# Side-chain swaps in a minibinder against a streptococcal ATP-binding cassette protein

The target is an ATP-binding cassette domain-containing protein from Streptococcus dysgalactiae.

Target sequence: MEILTLSHYQLEVGGNLLLSINQLHLHQGDKVFLIGDNGSGKTSFLQTLIGERRSYQGQLSLHSDVAYLLQLQAAQNQSGGEKVMASLKALFQKNASLLILDEPTNYLDLVAMEALERCLKQYPYPFVLVSHDQQFVSSVVNRCYVIRDGQLEEIDKDHF

Starting binder sequence: MRRRRRNGDFVLTPAVFVTRDGRPKILFTVVYDDDSGEQIVDIEIDDDAEDVTEDELSEVPDGLVDEVEREIRRVLRELRRRR

Predicted complex (target, then binder):
Amino acid sequence: MEILTLSHYQLEVGGNLLLSINQLHLHQGDKVFLIGDNGSGKTSFLQTLIGERRSYQGQLSLHSDVAYLLQLQAAQNQSGGEKVMASLKALFQKNASLLILDEPTNYLDLVAMEALERCLKQYPYPFVLVSHDQQFVSSVVNRCYVIRDGQLEEIDKDHF
Amino acid sequence: MRRRRRNGDFVLTPAVFVTRDGRPKILFTVVYDDDSGEQIVDIEIDDDAEDVTEDELSEVPDGLVDEVEREIRRVLRELRRRR
Repeated sequence: MEILTLSHYQLEVGGNLLLSINQLHLHQGDKVFLIGDNGSGKTSFLQTLIGERRSYQGQLSLHSDVAYLLQLQAAQNQSGGEKVMASLKALFQKNASLLILDEPTNYLDLVAMEALERCLKQYPYPFVLVSHDQQFVSSVVNRCYVIRDGQLEEIDKDHF
Repeated sequence: MRRRRRNGDFVLTPAVFVTRDGRPKILFTVVYDDDSGEQIVDIEIDDDAEDVTEDELSEVPDGLVDEVEREIRRVLRELRRRR
């Protein structure tokens, strides 16, 4: 069952073409790692999936409800990992048919990060994950995409 | 055991929740401690909302409501800037 389809998708930011995707199909069962440098269009792309950004051309069809965990802002939020983990578990219990996690390990200690890993391994629905922690990512994902030179390319999850 | 912190002792975690009919909400999960232990309150706001209302904050304890409201407003401003 397809949950996301893109066709001839072209993302523009500030009048500049940032990302072109000729065709993309995500299905139930997809646990996706999305890789890209800052400024490559990762966040802007994810924003188009949830309607926060409409600066694209082509076809985007999303056939699933989505929960997008917003990237936590830094500096001053030094709450204990227990409360952060409680909030993440509450989000997971919503059982969104697609979950988007943008840098979910920020401000998590090792114990909380291991708990998140266990939750994602048991999460029954597809997700898209952006993270800098490759060990964490490799244990929970089964497909991998990289944004490179304005293009989205699927790569082998075992070679990233 | 770790105790407190700035602006009251709570964590606010924002997420955008979009249903299949394309009706997006912003879900704020607030976790705090009271005399009964750890409490979790969910606050749902329309993603195009300009502000948060008193009704939407009705389950937040009086001692935290001002700071929770301030953090929600900060997130709403950040979301508008990213659009």

All structures here, and all verdicts on whether binding rises, falls or holds, are computed rather than measured.

## Design 1

The starting binder is the first reference, the best design so far. How does it respond to F10Q/E78S, in a loop and helix 2 respectively?

Prediction: The pair is predicted to be very harmful. Binder F10 only grazes target S79 and binder E78 has no lasting contact, yet the variant cannot be placed reliably on the target. These sparse contacts do not explain the loss.

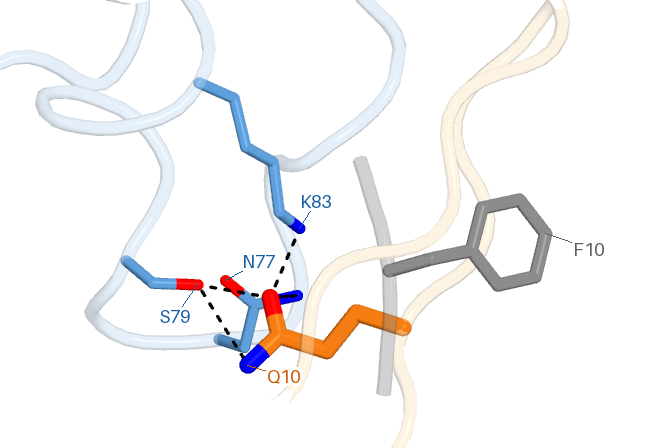
F10Q, with the old side chain gray, the new one orange, and target N77, S79 and K83 blue. Each close-up shows one of several predicted models, with close polar atoms joined by dashes; the text counts only contacts that most of the models share.

## Design 2

What does reversing a binder loop charge with D9K do?

Prediction: The swap is predicted to be harmless but no improvement, so the reference stays. Aspartate and lysine both just brush target K83, probably too loosely for their charge to matter.

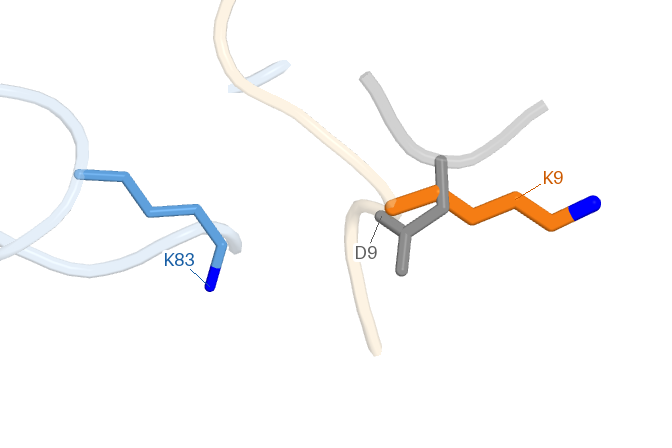
D9K beside target K83.

## Design 3

How does the binder fare with R5Q/T13W, in a loop and strand 1?

Prediction: Predicted binding is weaker, and both swaps are dropped. Binder T13 hydrogen-bonds to target S87. Tryptophan gives up that bond while lying against target L72, Q73, V84 and S87. The binder shifts, and its V16 and F17 lose contact with target I50 and A67, respectively. Binder position 5 only trades a faint contact with target Q78 for one with K83, so the bulky ring is the likelier cause, though it is not tested alone.

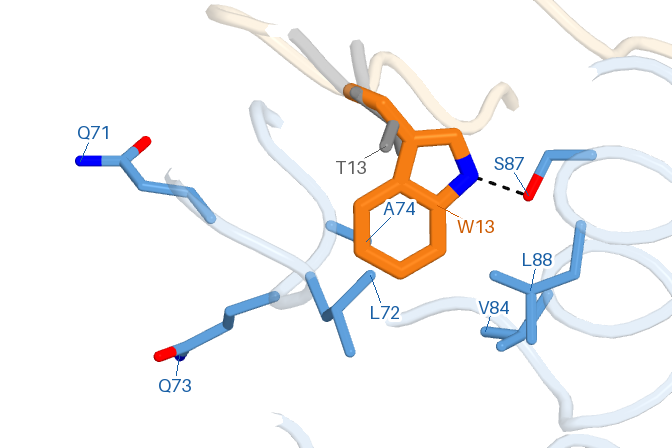
T13W among target Q71, L72, Q73, A74, V84, S87 and L88.

## Design 4

What follows from placing two glutamines in a binder loop, R6Q/F10Q?

Prediction: This is computed to be highly unfavorable and is not kept. Binder R6 has no stable partner and F10 merely skims target S79, but no dependable bound arrangement remains. Sharing F10Q with design 1 makes that swap the suspect.

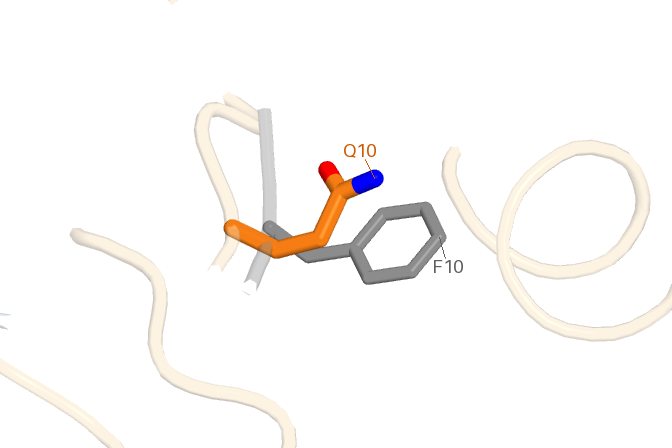
F10Q, with no target residue near enough to draw.

## Design 5

Does R2Y/E38N, in a loop and strand 3, change the picture?

Prediction: Predicted binding is far weaker, so the reference stands. Binder R2 makes no consistent contact, and E38 lightly touches target E82, K83 and A86. With both charges removed, the binder's placement becomes uncertain, for reasons the contacts do not reveal.

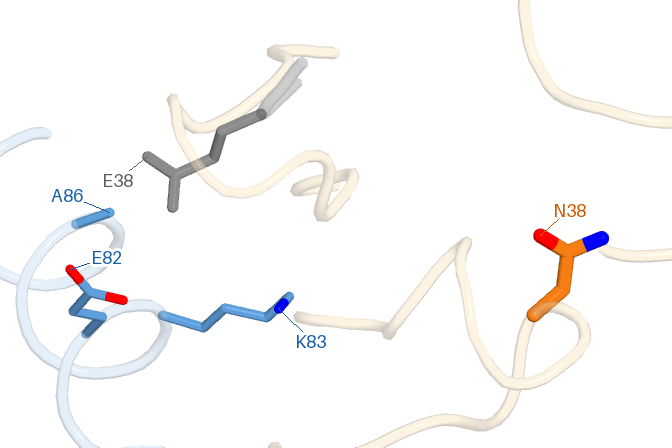
E38N, overlaid on the reference pose, with target E82, K83 and A86.

## Design 6

What happens with the single loop swap F10K?

Prediction: Lysine is predicted to be very harmful and is rejected. As in both designs with glutamine here, no convincing complex forms. Since binder F10 hardly meets target S79, its aromatic ring may instead support the binder's own shape just before strand 1.

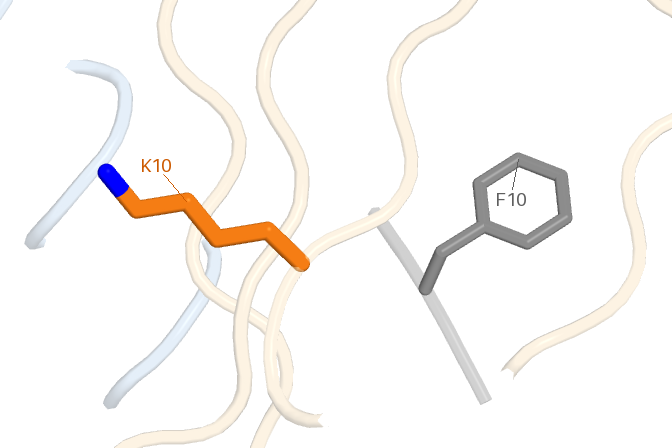
F10K, overlaid on the reference pose, with no target residue within drawing range.

## Design 7

Does a larger hydrophobic side chain in strand 1, A15I, matter?

Prediction: Predicted binding is about the same, and alanine stays. Isoleucine keeps alanine's contact with target L91 and adds A67, while binder F17 trades target A96 for V66. There seems to be room for it, but little reward.

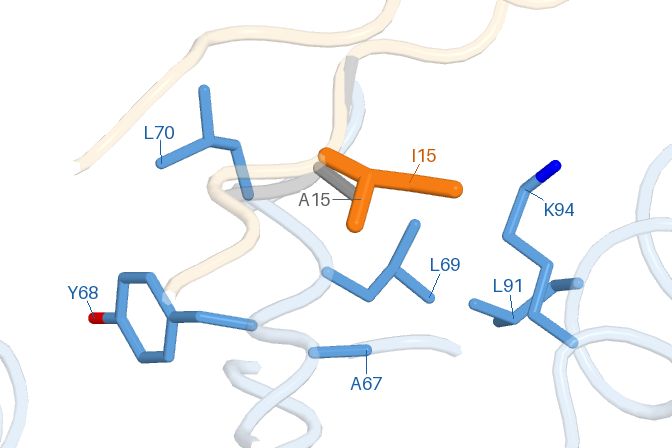
A15I with target A67, Y68, L69, L70, L91 and K94.

## Design 8

What is the effect of replacing two loop arginines through R2Y/R20L?

Prediction: The pair is computed to be strongly unfavorable and is discarded. Binder R20 rests against target H63 and S64, whereas binder R2 has no regular partner. The variant finds no credible position on the target. Losing the R20 contacts could matter, but R2Y also appears in design 5, so the blame is unresolved.

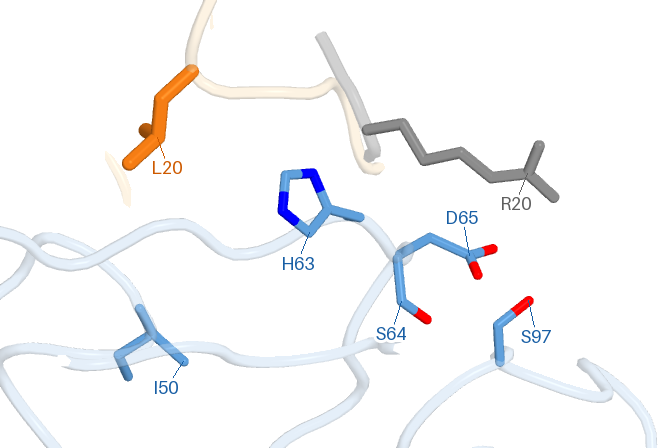
R20L, overlaid on the reference pose, with target I50, H63, S64, D65 and S97.

## Design 9

How does F17M/E71R, in strand 1 and helix 2, compare with the reference?

Prediction: Predicted binding is stronger, and this becomes the reference. Binder F17 contacts target A67 and A96, and methionine keeps only A67. Binder R71 grazes target N77, where glutamate had no steady partner, and binder R20 loses target S64. A flexible methionine may fit the hydrophobic patch more easily, but the contacts offer no clear explanation, and neither swap is isolated.

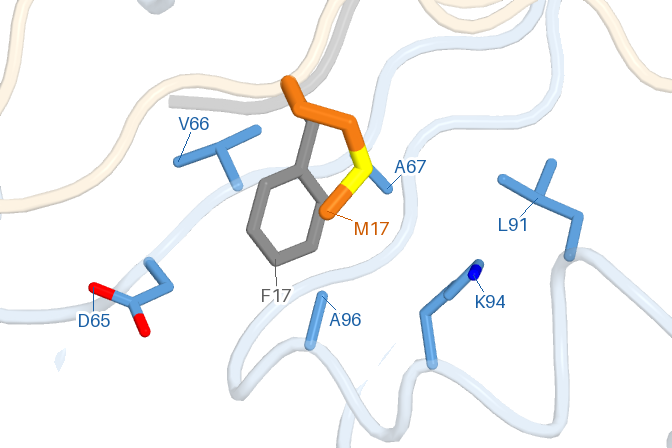
F17M with target D65, V66, A67, L91, K94 and A96.

## Design 10

What comes of making strand 2 more hydrophobic with T29I?

Prediction: On this reference, the swap is predicted to be very harmful, and threonine stays. Binder T29 sits against target S87, while the isoleucine variant has no trustworthy bound structure. Isoleucine adds bulk and removes a hydroxyl, but the contacts do not show why that is costly here.

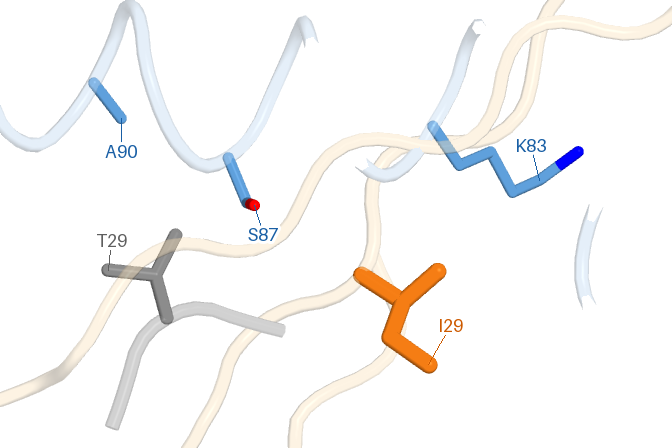
T29I, overlaid on the reference pose, with target K83, S87 and A90.

## Design 11

Does lengthening an acidic side chain in strand 3, D42E, make a difference?

Prediction: The swap is predicted to be helpful and joins F17M/E71R in the reference. Both acids form a salt bridge with target K94. Elsewhere, target N77 gains packing from binder V11 and a hydrogen bond from the backbone of binder L12, although binder D47 nears the like-charged target E52. Glutamate's extra reach may let the binder settle without breaking the bridge.

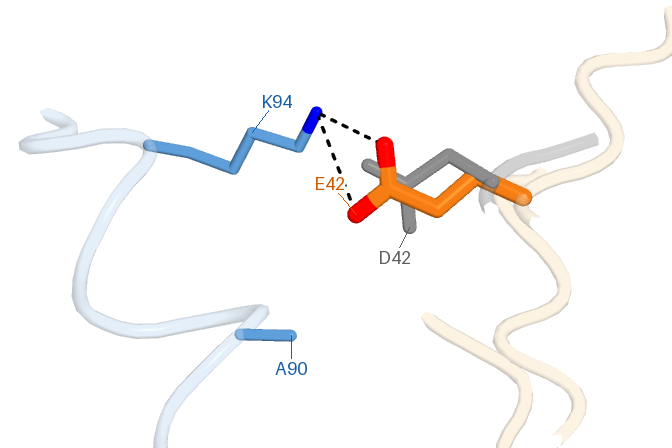
D42E with target A90 and K94.

## Design 12

What about lengthening a hydrophobic side chain in strand 1 with V18L?

Prediction: Predicted binding is much weaker, so valine remains. Both residues touch target I50 and share a backbone hydrogen bond with target V66. However, binder V11 and L12 lose target N77 and binder P14 loses target A75, while binder V16 gains target E52. Leucine's different shape may disturb how the whole strand sits.

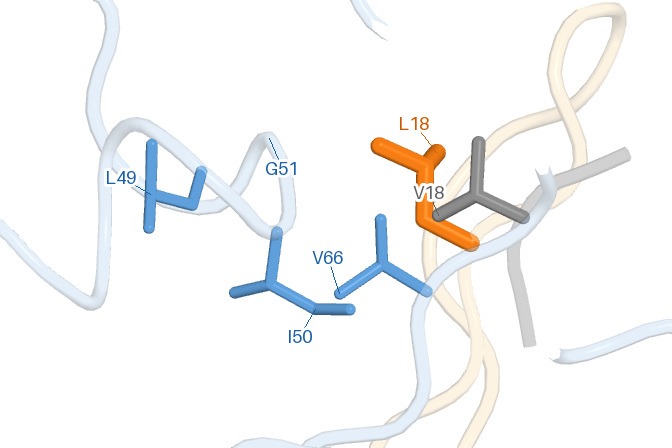
V18L with target L49, I50, G51 and V66.

## Design 13

Where does T29I/E38M, in strands 2 and 3, leave the binder?

Prediction: The pair is computed to be favorable, and both swaps enter the reference. Binder I29 extends threonine's contact with target S87 to A90 and L91. Binder M38 lies against target E82 and K83, which glutamate only brushed. Binder V11 and L12 switch from target N77 to Q73.

Fuller nonpolar coverage of the target helix plausibly helps. Yet T29I alone is predicted to be very harmful in design 10, so its value apparently depends on E38M, D42E or both.

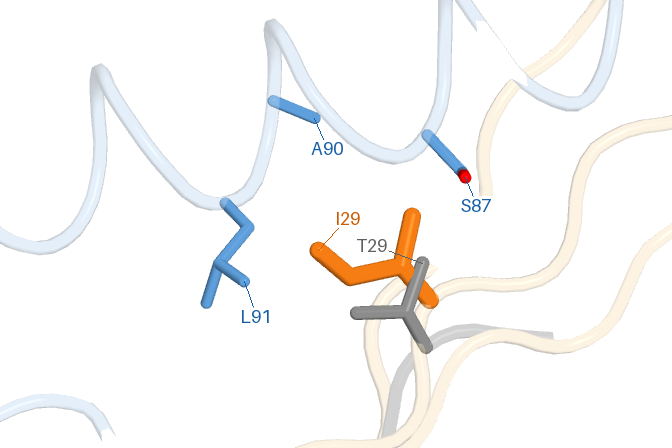
T29I with target S87, A90 and L91.

## Design 14

How do strands 1 and 2 take A15G/I29L?

Prediction: Together the swaps are predicted to be very harmful, and neither is kept. Binder L29 meets the same target residues as isoleucine. Binder G15 loses alanine's packing against target L91 and forms a backbone hydrogen bond with target L70. The binder shifts, losing hydrogen bonds from its L12 and T13 to target Q73 and S87. Glycine may loosen the strand, though leucine could contribute too.

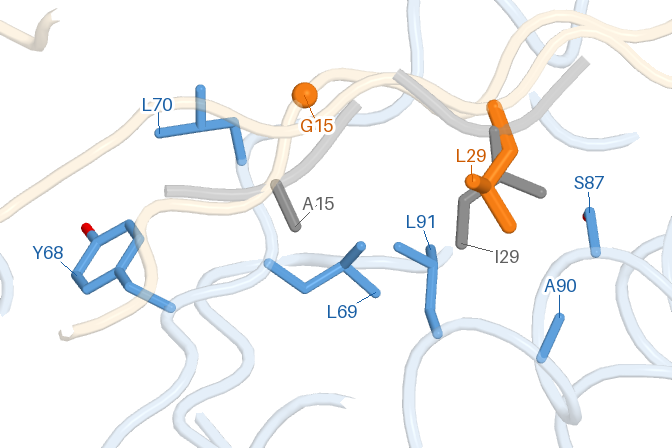
A15G/I29L with target Y68, L69, L70, S87, A90 and L91.

## Design 15

What results from adding rings to strands 1 and 3 with A15Y/E44H?

Prediction: This is computed to be highly unfavorable, leaving the reference unchanged. Tyrosine keeps alanine's contact with target L91, adds Y68 and L69, and hydrogen-bonds to S87. Histidine skims target K94, where glutamate had no lasting contact, and binder V11 loses target Q73. The added contacts do not account for the outcome, though crowding by tyrosine is one possibility.

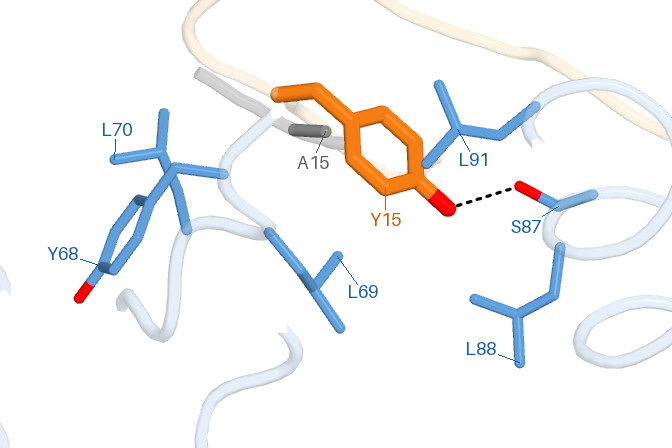
A15Y with target Y68, L69, L70, S87, L88 and L91.

## Design 16

Does P24R/V65L, in a loop and helix 2, tip the balance either way?

Prediction: Predicted binding is essentially unchanged, and the reference holds. Unlike proline, binder R24 engages the target, hydrogen-bonding to its I50 backbone and touching its E52. Binder position 65 still has no stable contact. Binder R20 gains a salt bridge with target D65, but binder V11, L12 and R71 all lose target Q73, so gains and losses may cancel.

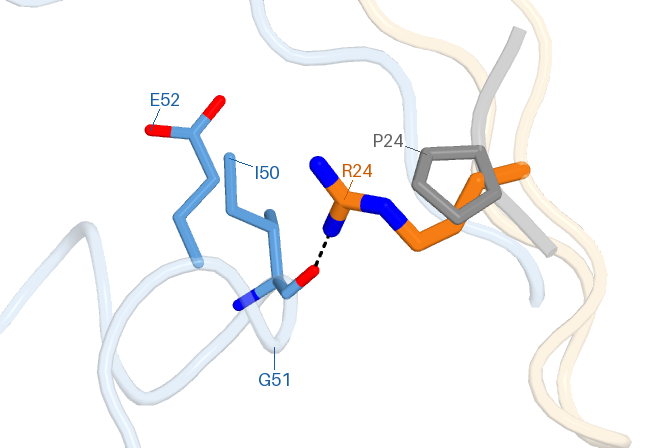
P24R with target I50, G51 and E52.

## Design 17

What if M17F/I29T restores the starting residues at these sites in strands 1 and 2?

Prediction: Predicted binding is far weaker, so M17 and I29 stay in the binder. Methionine contacts target A67 and L91, whereas phenylalanine meets target D65, A67 and K94. Threonine keeps target S87 but loses A90 and L91. Binder V11 and L12 also release target Q73, and binder M38 releases target K83. Reduced hydrophobic cover over target L91 is a plausible cause, involving both swaps.

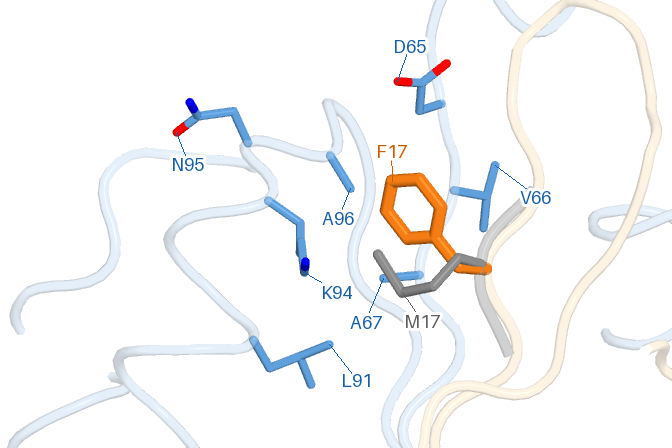
M17F with target D65, V66, A67, L91, K94, N95 and A96.

## Design 18

How do the hydrophobic swaps I40L/L79M, in strand 3 and helix 2, turn out?

Prediction: They are predicted to be harmless, with no gain to carry forward. Binder I40 rests on target A90, while leucine only grazes target A86 and A90. Binder position 79 keeps its contact with target L70, and binder R20 gains a salt bridge with target D65. Similar size and chemistry probably explain the tolerance.

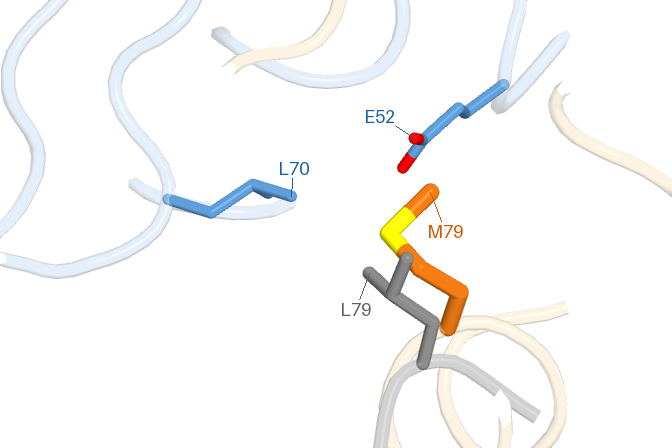
L79M with target E52 and L70.

## The resulting binder

The best overall is design 13, carrying F17M/T29I/E38M/D42E/E71R. Its predicted binding is far stronger than that of the starting binder, and its interface is modelled with confidence.

Final sequence: MRRRRRNGDFVLTPAVMVTRDGRPKILFIVVYDDDSGMQIVEIEIDDDAEDVTEDELSEVPDGLVDEVERRIRRVLRELRRRR

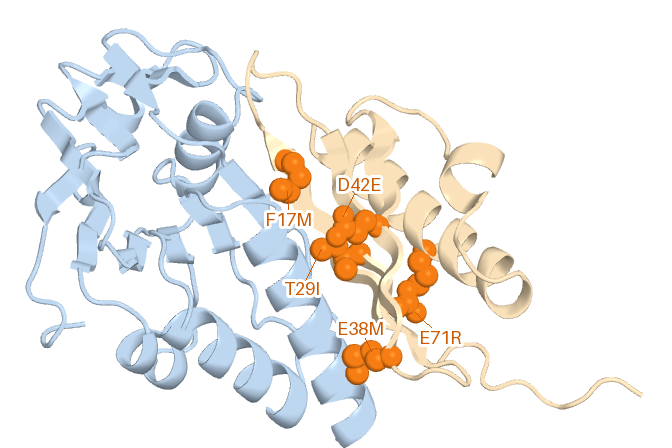
The whole final complex, with the target pale blue, the binder pale orange, and side chains that differ from the start as orange spheres.

## What this target wants from a binder

The predictions favor a binder strand that pairs with the target's strand, through backbone hydrogen bonds from binder P14, V16 and V18 to target L70, Y68 and V66. Modest side chains suit this binder strand: threonine at 13 to hydrogen-bond with target S87, alanine or isoleucine at 15, and valine at 18 against target I50.

Over the target helix, they favor nonpolar cover. Binder M17 and I29 meet target L91, binder V31 and M38 meet target K83, and binder I40 meets target A90. Binder M17, I29 and M38 are supported only in combinations, so they are best kept together. Acids flank this patch, with binder D33 bridging to target K83 and binder E42, preferred over aspartate, to target K94. From helix 2, binder R71 hydrogen-bonds to target Q73, and leucine or methionine at binder position 79 covers target L70.

The predictions disfavor polar replacements for binder F10, despite its slight contact, as well as V18L and T29I without its accompanying swaps. T13W, A15G, A15Y, R2Y and R20L also warrant caution, although each is seen only in a pair.